Mutating an antibody Fv against the BAZ1A bromodomain

The target was the bromodomain of BAZ1A (UniProt Q9NRL2): GGVHELSAFEQLVVELVRHDDSWPFLKLVSKIQVPDYYDIIKKPIALNIIREKVNKCEYKLASEFIDDIELMFSNCFEYNPRNTSEAKAGTRLQAFFHIQAQKL

The starting Fv, numbered sequentially along each chain, was: VH: QVQLQESGPGLVKPSQTLSLTCTVSGYSISSGYYWHWIRQHPGKGLEWIGSIHRSGDTDYNPSLKSLVTISADTSKNQFSLKLSSVTAADTAVYYCARTDYYWGSHRYGMDVWGQGTTVTVSS VL: DIQMTQSPSSVSASVGDRVTITCKASQSISYYVAWYQQKPGKAPEPLIYDASSLESGVPSRFSGSGSGTDFTLTISSLQPEDFATYYCQQFYSTPYTFGQGTKLEIK

In silico complex, binder last:
Amino acid sequence: GGVHELSAFEQLVVELVRHDDSWPFLKLVSKIQVPDYYDIIKKPIALNIIREKVNKCEYKLASEFIDDIELMFSNCFEYNPRNTSEAKAGTRLQAFFHIQAQKL
Amino acid sequence: QVQLQESGPGLVKPSQTLSLTCTVSGYSISSGYYWHWIRQHPGKGLEWIGSIHRSGDTDYNPSLKSLVTISADTSKNQFSLKLSSVTAADTAVYYCARTDYYWGSHRYGMDVWGQGTTVTVSS
Amino acid sequence: DIQMTQSPSSVSASVGDRVTITCKASQSISYYVAWYQQKPGKAPEPLIYDASSLESGVPSRFSGSGSGTDFTLTISSLQPEDFATYYCQQFYSTPYTFGQGTKLEIK
């Protein structure tokens, strides 16, 4: 957890946000648009929240940062069947994340 | 301006393979998000055939899955449809279309369409 | 497969009238809906994306609304160029199905 590790978390989040398949993950799912989402997903998380946690130095270990990112994908796959546009985007972004996470 | 143009034979015999090409001008296909094929049967509505993602991943309508192949050739700025073992039921106007990516979001829609090409399957 | 059911199948209206076309999904699809206009002999043209957002260049008399299963396209004051067939399409899951269409005719 030093300054270099926090900079690495920020860089990785920026790379995720810039990826074409980040669109389902930029902000929390809207309850108005998806009324039953929060009945099913109990630990919601999104890239804007993860980025804010990085900015506030809330991650003490790389494992905590990785766990939040993986939770984000796990939520996507729990709520969305595999043939949905969101699950397809999640699959591709998660693969990208696994490559980038090797740098941590 | 982005333009999409379908090309291929207008008449195909039953049991043959229908092969169509969509030529994209004014825009690189590698920059798009999804590229689609859609058809419209005479006097009926629109049917999604399939799509190719910029990564090369394809999705096909399950009703056509074993018969359809969609591919892209970035060097020619084209993507193609092959539909095997055609019957008279495959007579339709065929369209290609794009779903683009907007900064920080994805639009649910096909924002640019080709003009369409009529394909008749007849002996 | 998600079925998109449009109502009405056709509507007869006059220039200046307000027209509402509905599209009902067989399951919840969030806001993953687009609307298209198609004139005879022409390709469909995009009108609405994300259920309610106007495509570039589309006149402000067109509007879309809805989420979940029930979606509407509204034309607030019909113009002569608006007589066409209108389709909804869902993008929630493959196959990306269209509604059967609504033909808007001059009265």
């Amino acid at each position: 957890g030093g300054v270099h590790e926090l900079s690495a978390f920020e860089q990785l989040v920026v790379e995720l946000v810039r990826h074409d398949d980040s669109w389902p993950f930029l902000k929390l799912v809207s309850k108005i648009q998806v009324p039953d989402y929060y009945d099913i997903i109990k630990k919601p998380i999104a890239l804007n929240i993860i980025r804010e946690k990085v900015n506030k130095c809330e991650y003490k270990l790389a494992s905590e940062f990785i766990d939040d990112i993986e939770l984000m994908f796990s939520n996507c796959f729990e709520y969305n069947p595999r043939n949905t546009s969101e699950a397809k985007a999640g699959t591709r972004l998660q693969a990208f994340f696994h490559i980038q996470a090797q740098k941590l | 301006q982005v333009q999409l143009q379908e090309s291929g034979p207008g008449l195909v015999k039953p049991s043959q393979t229908l092969s169509l090409t969509c030529t994209v001008s004014g825009y690189s296909i590698s920059s798009g998000y999804y590229w689609h094929w859609i058809r419209q049967h005479p006097g009926k509505g629109l049917e999604w055939i399939g799509s190719i993602h910029r990564s090369g991943d394809t999705d096909y309508n399950p009703s056509l899955k074993s018969l359809v192949t969609i591919s892209a050739d970035t060097s020619k700025n084209q993507f193609s449809l092959k539909l095997s073992s055609v019957t008279a039921a495959d007579t339709a106007v065929y369209y290609c279309a794009r779903t683009d990516y907007y900064w920080g979001s994805h639009r649910y829609g096909m924002d640019v369409w080709g003009q369409g090409t009529t394909v008749t399957v007849s002996s | 497969d998600i079925q998109m059911t449009q109502s009405p199948s056709s509507v007869s209206a006059s220039v200046g009238d307000r027209v509402t076309i509905t599209c009902k999904a067989s399951q919840s699809i969030s806001y993953y809906v687009a609307w298209y206009q198609q004139k005879p002999g022409k390709a469909p043209e995009p009108l609405i994306y994300d259920a309610s957002s106007l495509e570039s260049g589309v006149p402000s008399r067109f509007s879309g609304s809805g989420s979940g299963t029930d979606f509407t396209l509204t034309i607030s004051s019909l113009q002569p160029e608006d007589f066409a067939t209108y389709y909804c399409q869902q993008f929630y899951s493959t196959p990306y199905t269209f509604g059967q269409g609504t033909k808007l005719e001059i009265k």

Nothing was measured at the bench; all structures and outcomes here were computed predictions.

1. The first candidate changed VL S to R at position 30 and VL Y to T at position 31. The pair was expected to weaken the complex, though with some doubt. VL S30 had only grazed target Q33 and V34, whereas arginine lay against V34 and formed a salt bridge with target E86. Threonine kept little of the tyrosine's contact with target Q33. The pose also shifted, and VH H53 lost its hydrogen bond to target R92, which may have outweighed the new charge pair. The starting design remained the running best.

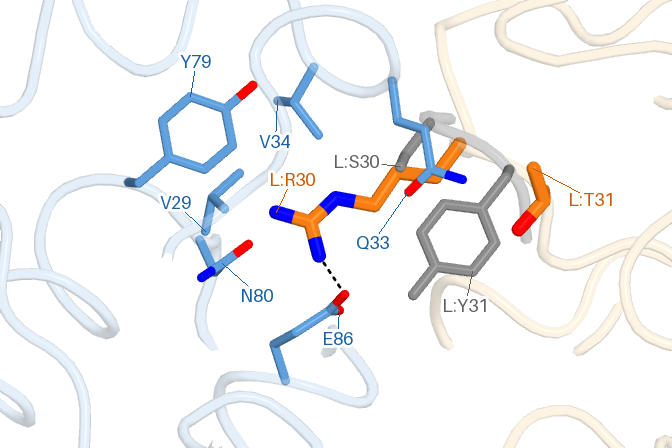
VL S to R at position 30 and Y to T at position 31, with old side chains gray, new ones orange and target residues, including Q33, V34 and E86, blue. Here and below, any dashes link polar atoms that lie close in one sampled model; a bond that most other predictions lack is treated as absent in the text.

2. This candidate combined VH S to I at position 105 with VL S to Y at position 30. Its predicted affinity sank below that of the running best. Isoleucine gave up the serine's faint contact with target W23, while tyrosine reached target V34 and Y79 and hydrogen-bonded to the latter. New polar contacts appeared elsewhere, including a salt bridge from VH D57 to target R92. However, VH Y33 no longer rested against target D20, and VH H53 again lost its bond to target R92. The established contacts may have been worth more than their replacements. Neither mutation was kept.

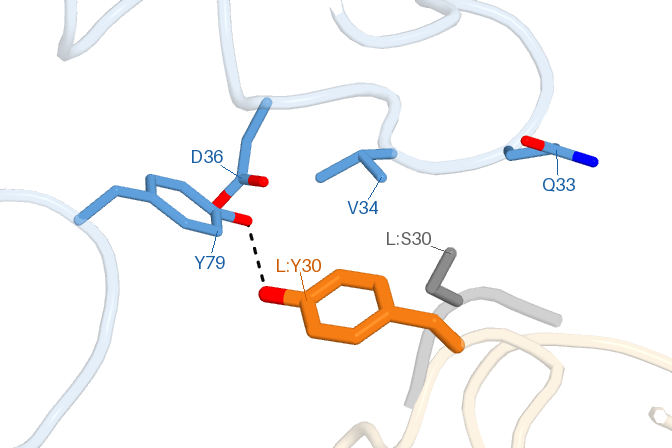
VL S to Y at position 30, with target Q33, V34, D36 and Y79.

3. Next came VL Y to S at position 31 and VL T to Y at position 94. The computed verdict was that binding was probably reduced. VL Y31 had leaned on target Q33, and VL T94 had held target N83 through backbone hydrogen bonds. The candidate could not be placed reliably on the target, so no new contacts could explain the result. Both mutations were dropped.

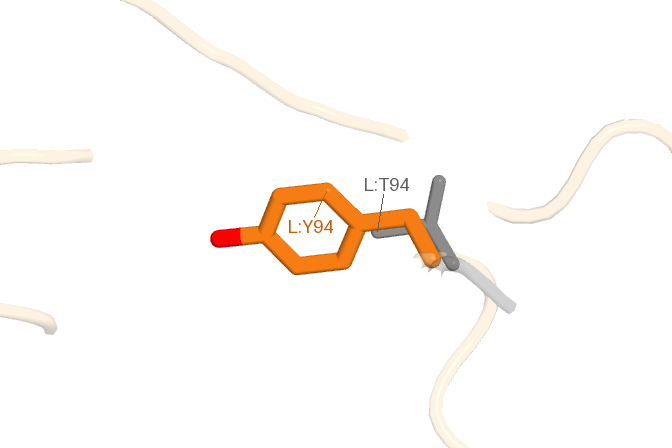
VL T to Y at position 94, with the old binder laid onto the new pose.

4. Three VL mutations came together: S to R at position 30, Y to S at position 31 and F to W at position 91. They were expected to strengthen the complex. VL R30 lay against target V34, formed a salt bridge with target E86 and hydrogen-bonded to target N80. VL S31 let go of target Q33, VL W91 preserved the backbone bond to target S85, and VH W103 gained contact with target L26. A long, positive side chain plausibly suited the acidic E86, but the same arginine had been in candidate 1, so the gain could be credited only to the combination. This became the running best.

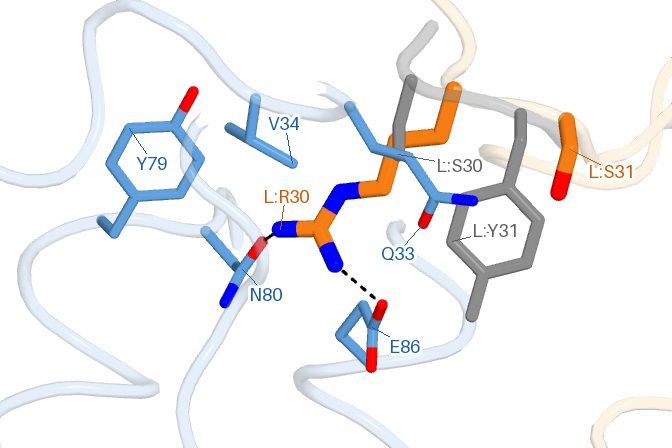
VL S to R at position 30 and Y to S at position 31, with target Q33, V34, N80 and E86.

5. This candidate carried VH Y to F at position 101, VH H to F at position 106 and VL S to A at position 93. Its modelled affinity stayed about level with the running best. Each new side chain kept its predecessor's target partners: D20 for VH F101, W23 for VH F106, and N83 and T84 for VL A93. The discarded polar groups therefore seemed dispensable. Elsewhere, VH W103 lost its hold on target V17 and R18, perhaps offset by added contact between VH R54 and target D20 and a hydrogen bond from VL S31 to target Q33. Nothing was carried forward.

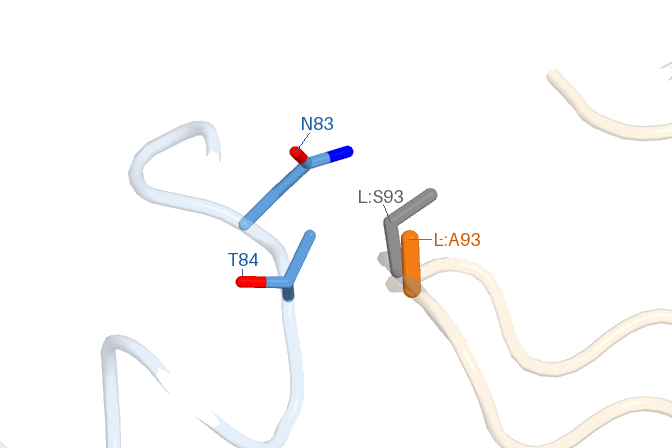
VL S to A at position 93, with target N83 and T84.

6. VH H to F at position 106 was then paired with VL S to T at position 31. The predicted verdict was essentially unchanged binding. One ring replaced another against target W23, and neither residue at VL position 31 engaged the target steadily. VH W103 slipped from target R18 and L26, and VL R30 lost its hydrogen bond to target N80, with no evident net cost. The running best stood.

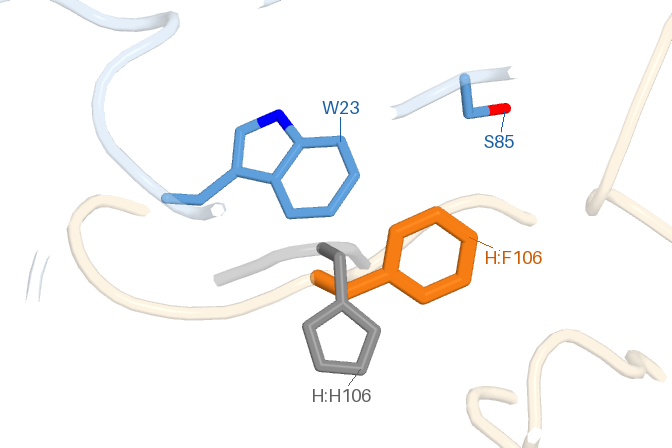
VH H to F at position 106, with target W23 and S85.

7. The next mutations, all in VL, were S to Y at position 28, S to T at position 31 and W back to F at position 91. They were expected to leave the complex about as stable as before. Unlike serine, VL Y28 reached the target, touching P35 and hydrogen-bonding to the backbone of Q33. VL T31 stayed disengaged, and VL F91 kept the bond to target S85, as suits a contact made through the backbone. Lost packing between VH Y108 and target S85, and between VL Y32 and target W23, may have cancelled the additions. The candidate was set aside.

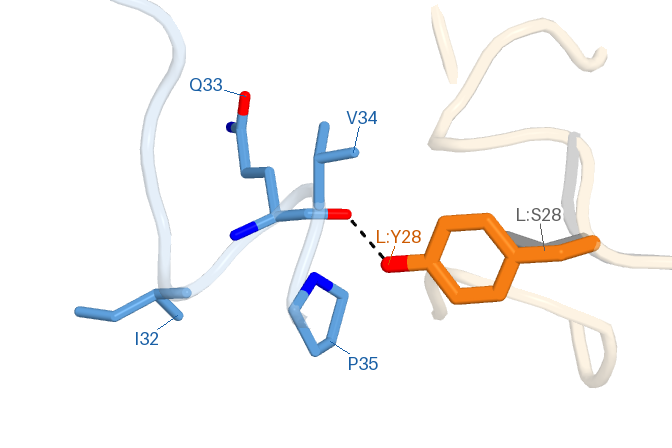
VL S to Y at position 28, with target I32, Q33, V34 and P35.

8. A single mutation followed, VL Y to R at position 92. This variant's predicted affinity remained close to that of the running best. Arginine retained the contact with target T84 and the backbone bond to target S85, adding a hydrogen bond to target N80 and a salt bridge with target E86. Meanwhile, VL R30 lost its own bond to N80, and VH W103 parted from target R18. The two arginines may simply have been sharing the same partners. The mutation was not kept.

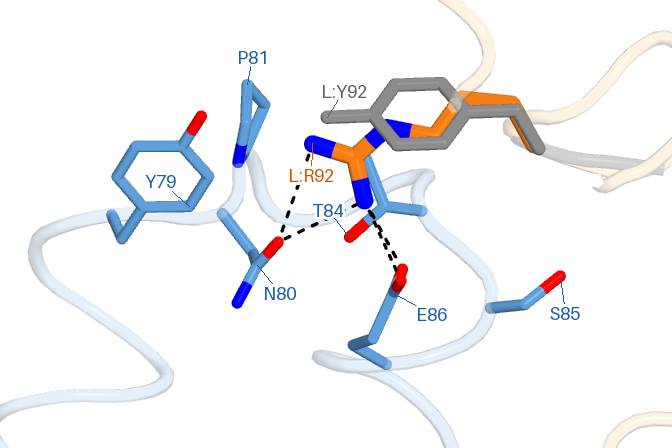
VL Y to R at position 92, with target N80, T84, S85 and E86.

9. This candidate joined VH H to F at position 106 with VH M to L at position 110. The computed verdict was improved binding. Phenylalanine sat against target W23 as histidine had, and neither methionine nor leucine made lasting contact with the target, so the contacts did not explain the gain. Because VH F106 had appeared in two neutral candidates, leucine may have helped, perhaps by settling the CDR-H3 loop, but it was never tested alone. Both mutations entered the running best.

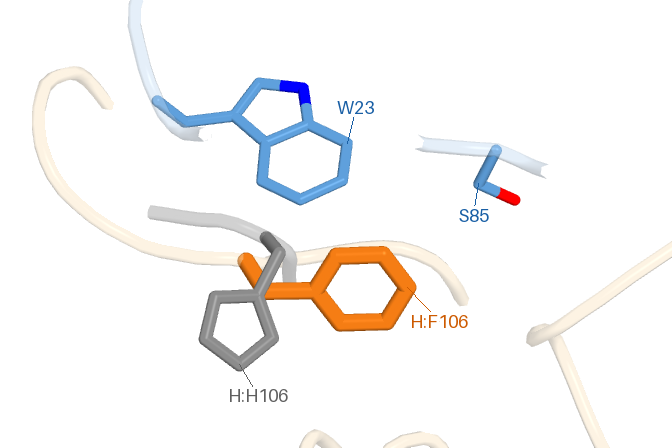
VH H to F at position 106, with target W23 and S85.

10. VH S to T at position 105 was tried by itself. It was expected to leave the strength of the complex much the same. Both residues merely brushed target W23, so the extra methyl group apparently had little to engage. Serine stayed.

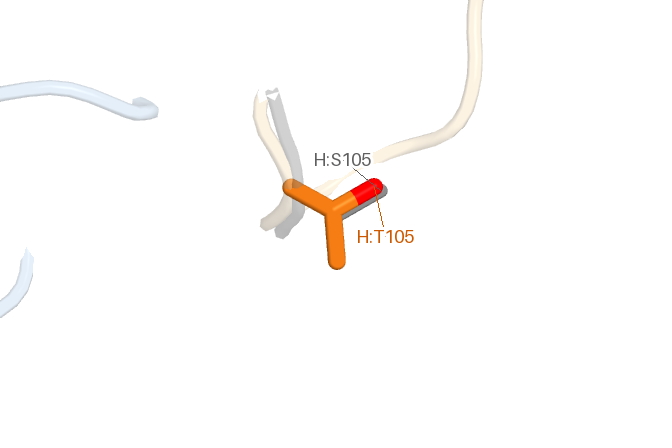
A close-up of VH S to T at position 105.

11. Next were VH Y to F at position 108 and VL S to T at position 31. The variant's modelled affinity held roughly level with the running best. Phenylalanine covered target W23 and S85 as tyrosine had, suggesting that the ring mattered more than its hydroxyl. VL T31 skimmed target Q33, where serine had made no lasting contact, and VH R54 added packing against target D20. Neither mutation was retained.

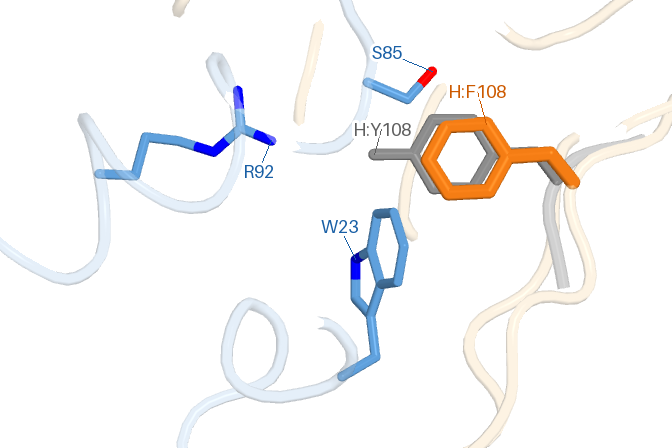
VH Y to F at position 108, with target W23, S85 and R92.

12. VL S to A at position 93 returned on its own. The predicted verdict was little or no change in binding. Alanine fitted against target N83 and T84 just as serine had, so a small side chain seemed sufficient. VH R54 gained packing against target D20, while VL R30 lost touch with target V34. The running best was unchanged.

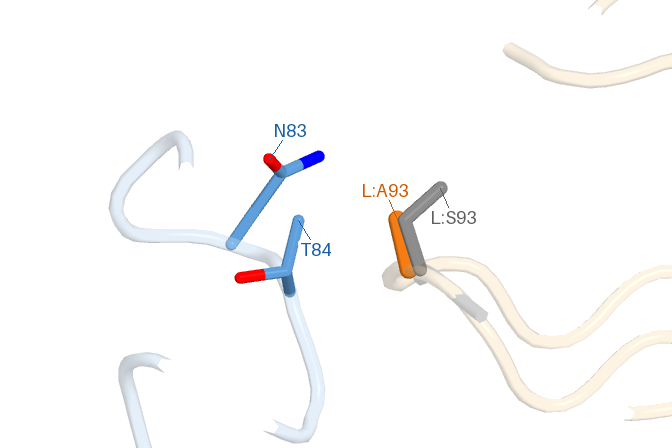
VL S to A at position 93, with target N83 and T84.

13. This candidate changed VH W to Q at position 103, VH Y to L at position 108 and VL Y to N at position 96. The set was expected to weaken the complex. VH W103 had spread across target V17, R18 and L26 and hydrogen-bonded to the V17 backbone; glutamine kept none of this. Leucine still met target W23 but no longer S85, and the shorter asparagine lost the tyrosine's hydrogen bond to S85. A new bond from VL T94 to target K88 did not compensate. Lost aromatic surface and reach were the likely cause, although no mutation was isolated. All three were discarded.

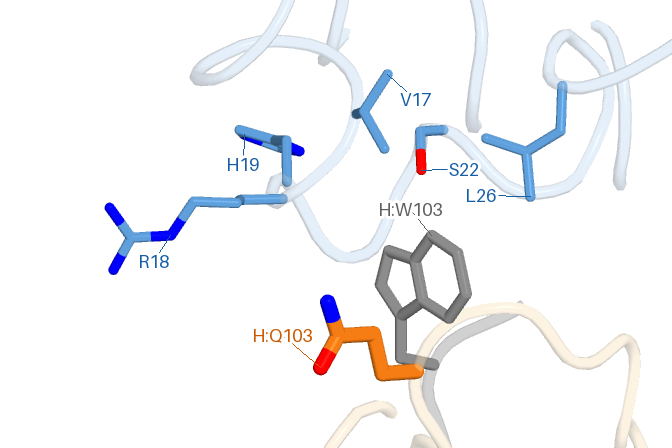
VH W to Q at position 103, with target V17, R18 and L26.

14. VL E to Q at position 55 was combined with VL S to A at position 93. The variant's predicted affinity rose slightly above the running best. Alanine again kept the contacts with target N83 and T84, and VL position 55 had no stable target partner before or after, so direct contacts offered no explanation. Since alanine alone had been neutral, removing the glutamate's negative charge may have helped indirectly. Both mutations were kept.

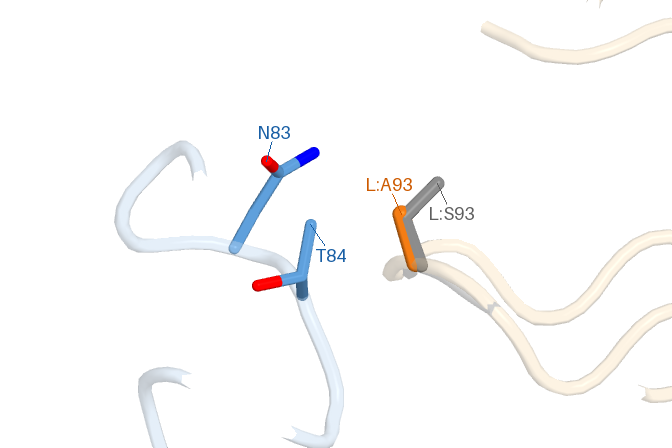
VL S to A at position 93, with target N83 and T84.

Candidate 14 was the best design overall and was predicted to bind far better than the start, with a confidently modelled interface. It carried VH F106 and L110, together with VL R30, S31, Q55, W91 and A93.

Its sequence was: VH: QVQLQESGPGLVKPSQTLSLTCTVSGYSISSGYYWHWIRQHPGKGLEWIGSIHRSGDTDYNPSLKSLVTISADTSKNQFSLKLSSVTAADTAVYYCARTDYYWGSFRYGLDVWGQGTTVTVSS VL: DIQMTQSPSSVSASVGDRVTITCKASQSIRSYVAWYQQKPGKAPEPLIYDASSLQSGVPSRFSGSGSGTDFTLTISSLQPEDFATYYCQQWYATPYTFGQGTKLEIK

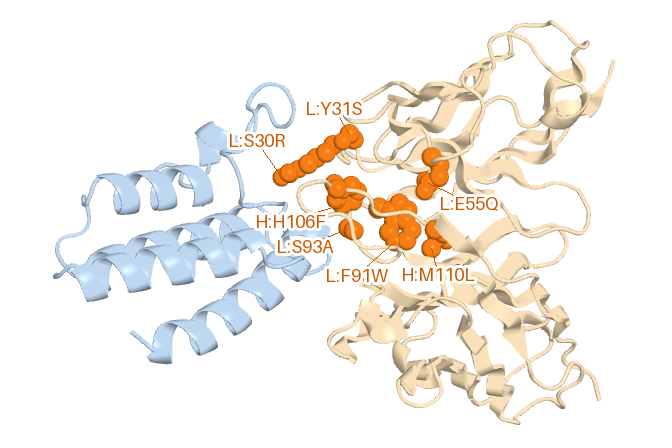
The whole final complex, with the target pale blue, the binder pale orange and side chains that differ from the start as orange spheres.

Against this target, the predictions favored aromatic side chains in CDR-H3: tryptophan at VH 103 over target V17, R18 and L26, a ring at VH 101 beside target D20, and rings at VH 106 and 108 against target W23. Polar partners met the charged residues. VH R54 paired with target D20 and VH D59 with target K88, while VH Y33 hydrogen-bonded to target D21 and W23, and VH Y34 and H53 to target R92.

In VL, the predictions favored R30 and Y32 facing target E86, with a small residue at position 31. VL positions 91 to 94 held target N83 to S85 largely through backbone hydrogen bonds, supported by VL Y96, and either serine or alanine suited position 93. Conservative mutations without steady target contact, at VH 110 and VL 55, accompanied predicted gains, whereas a second arginine near target E86 added nothing. The predictions disfavored stripping several interface aromatics at once, and combinations that gained new contacts while breaking the bond between VH H53 and target R92.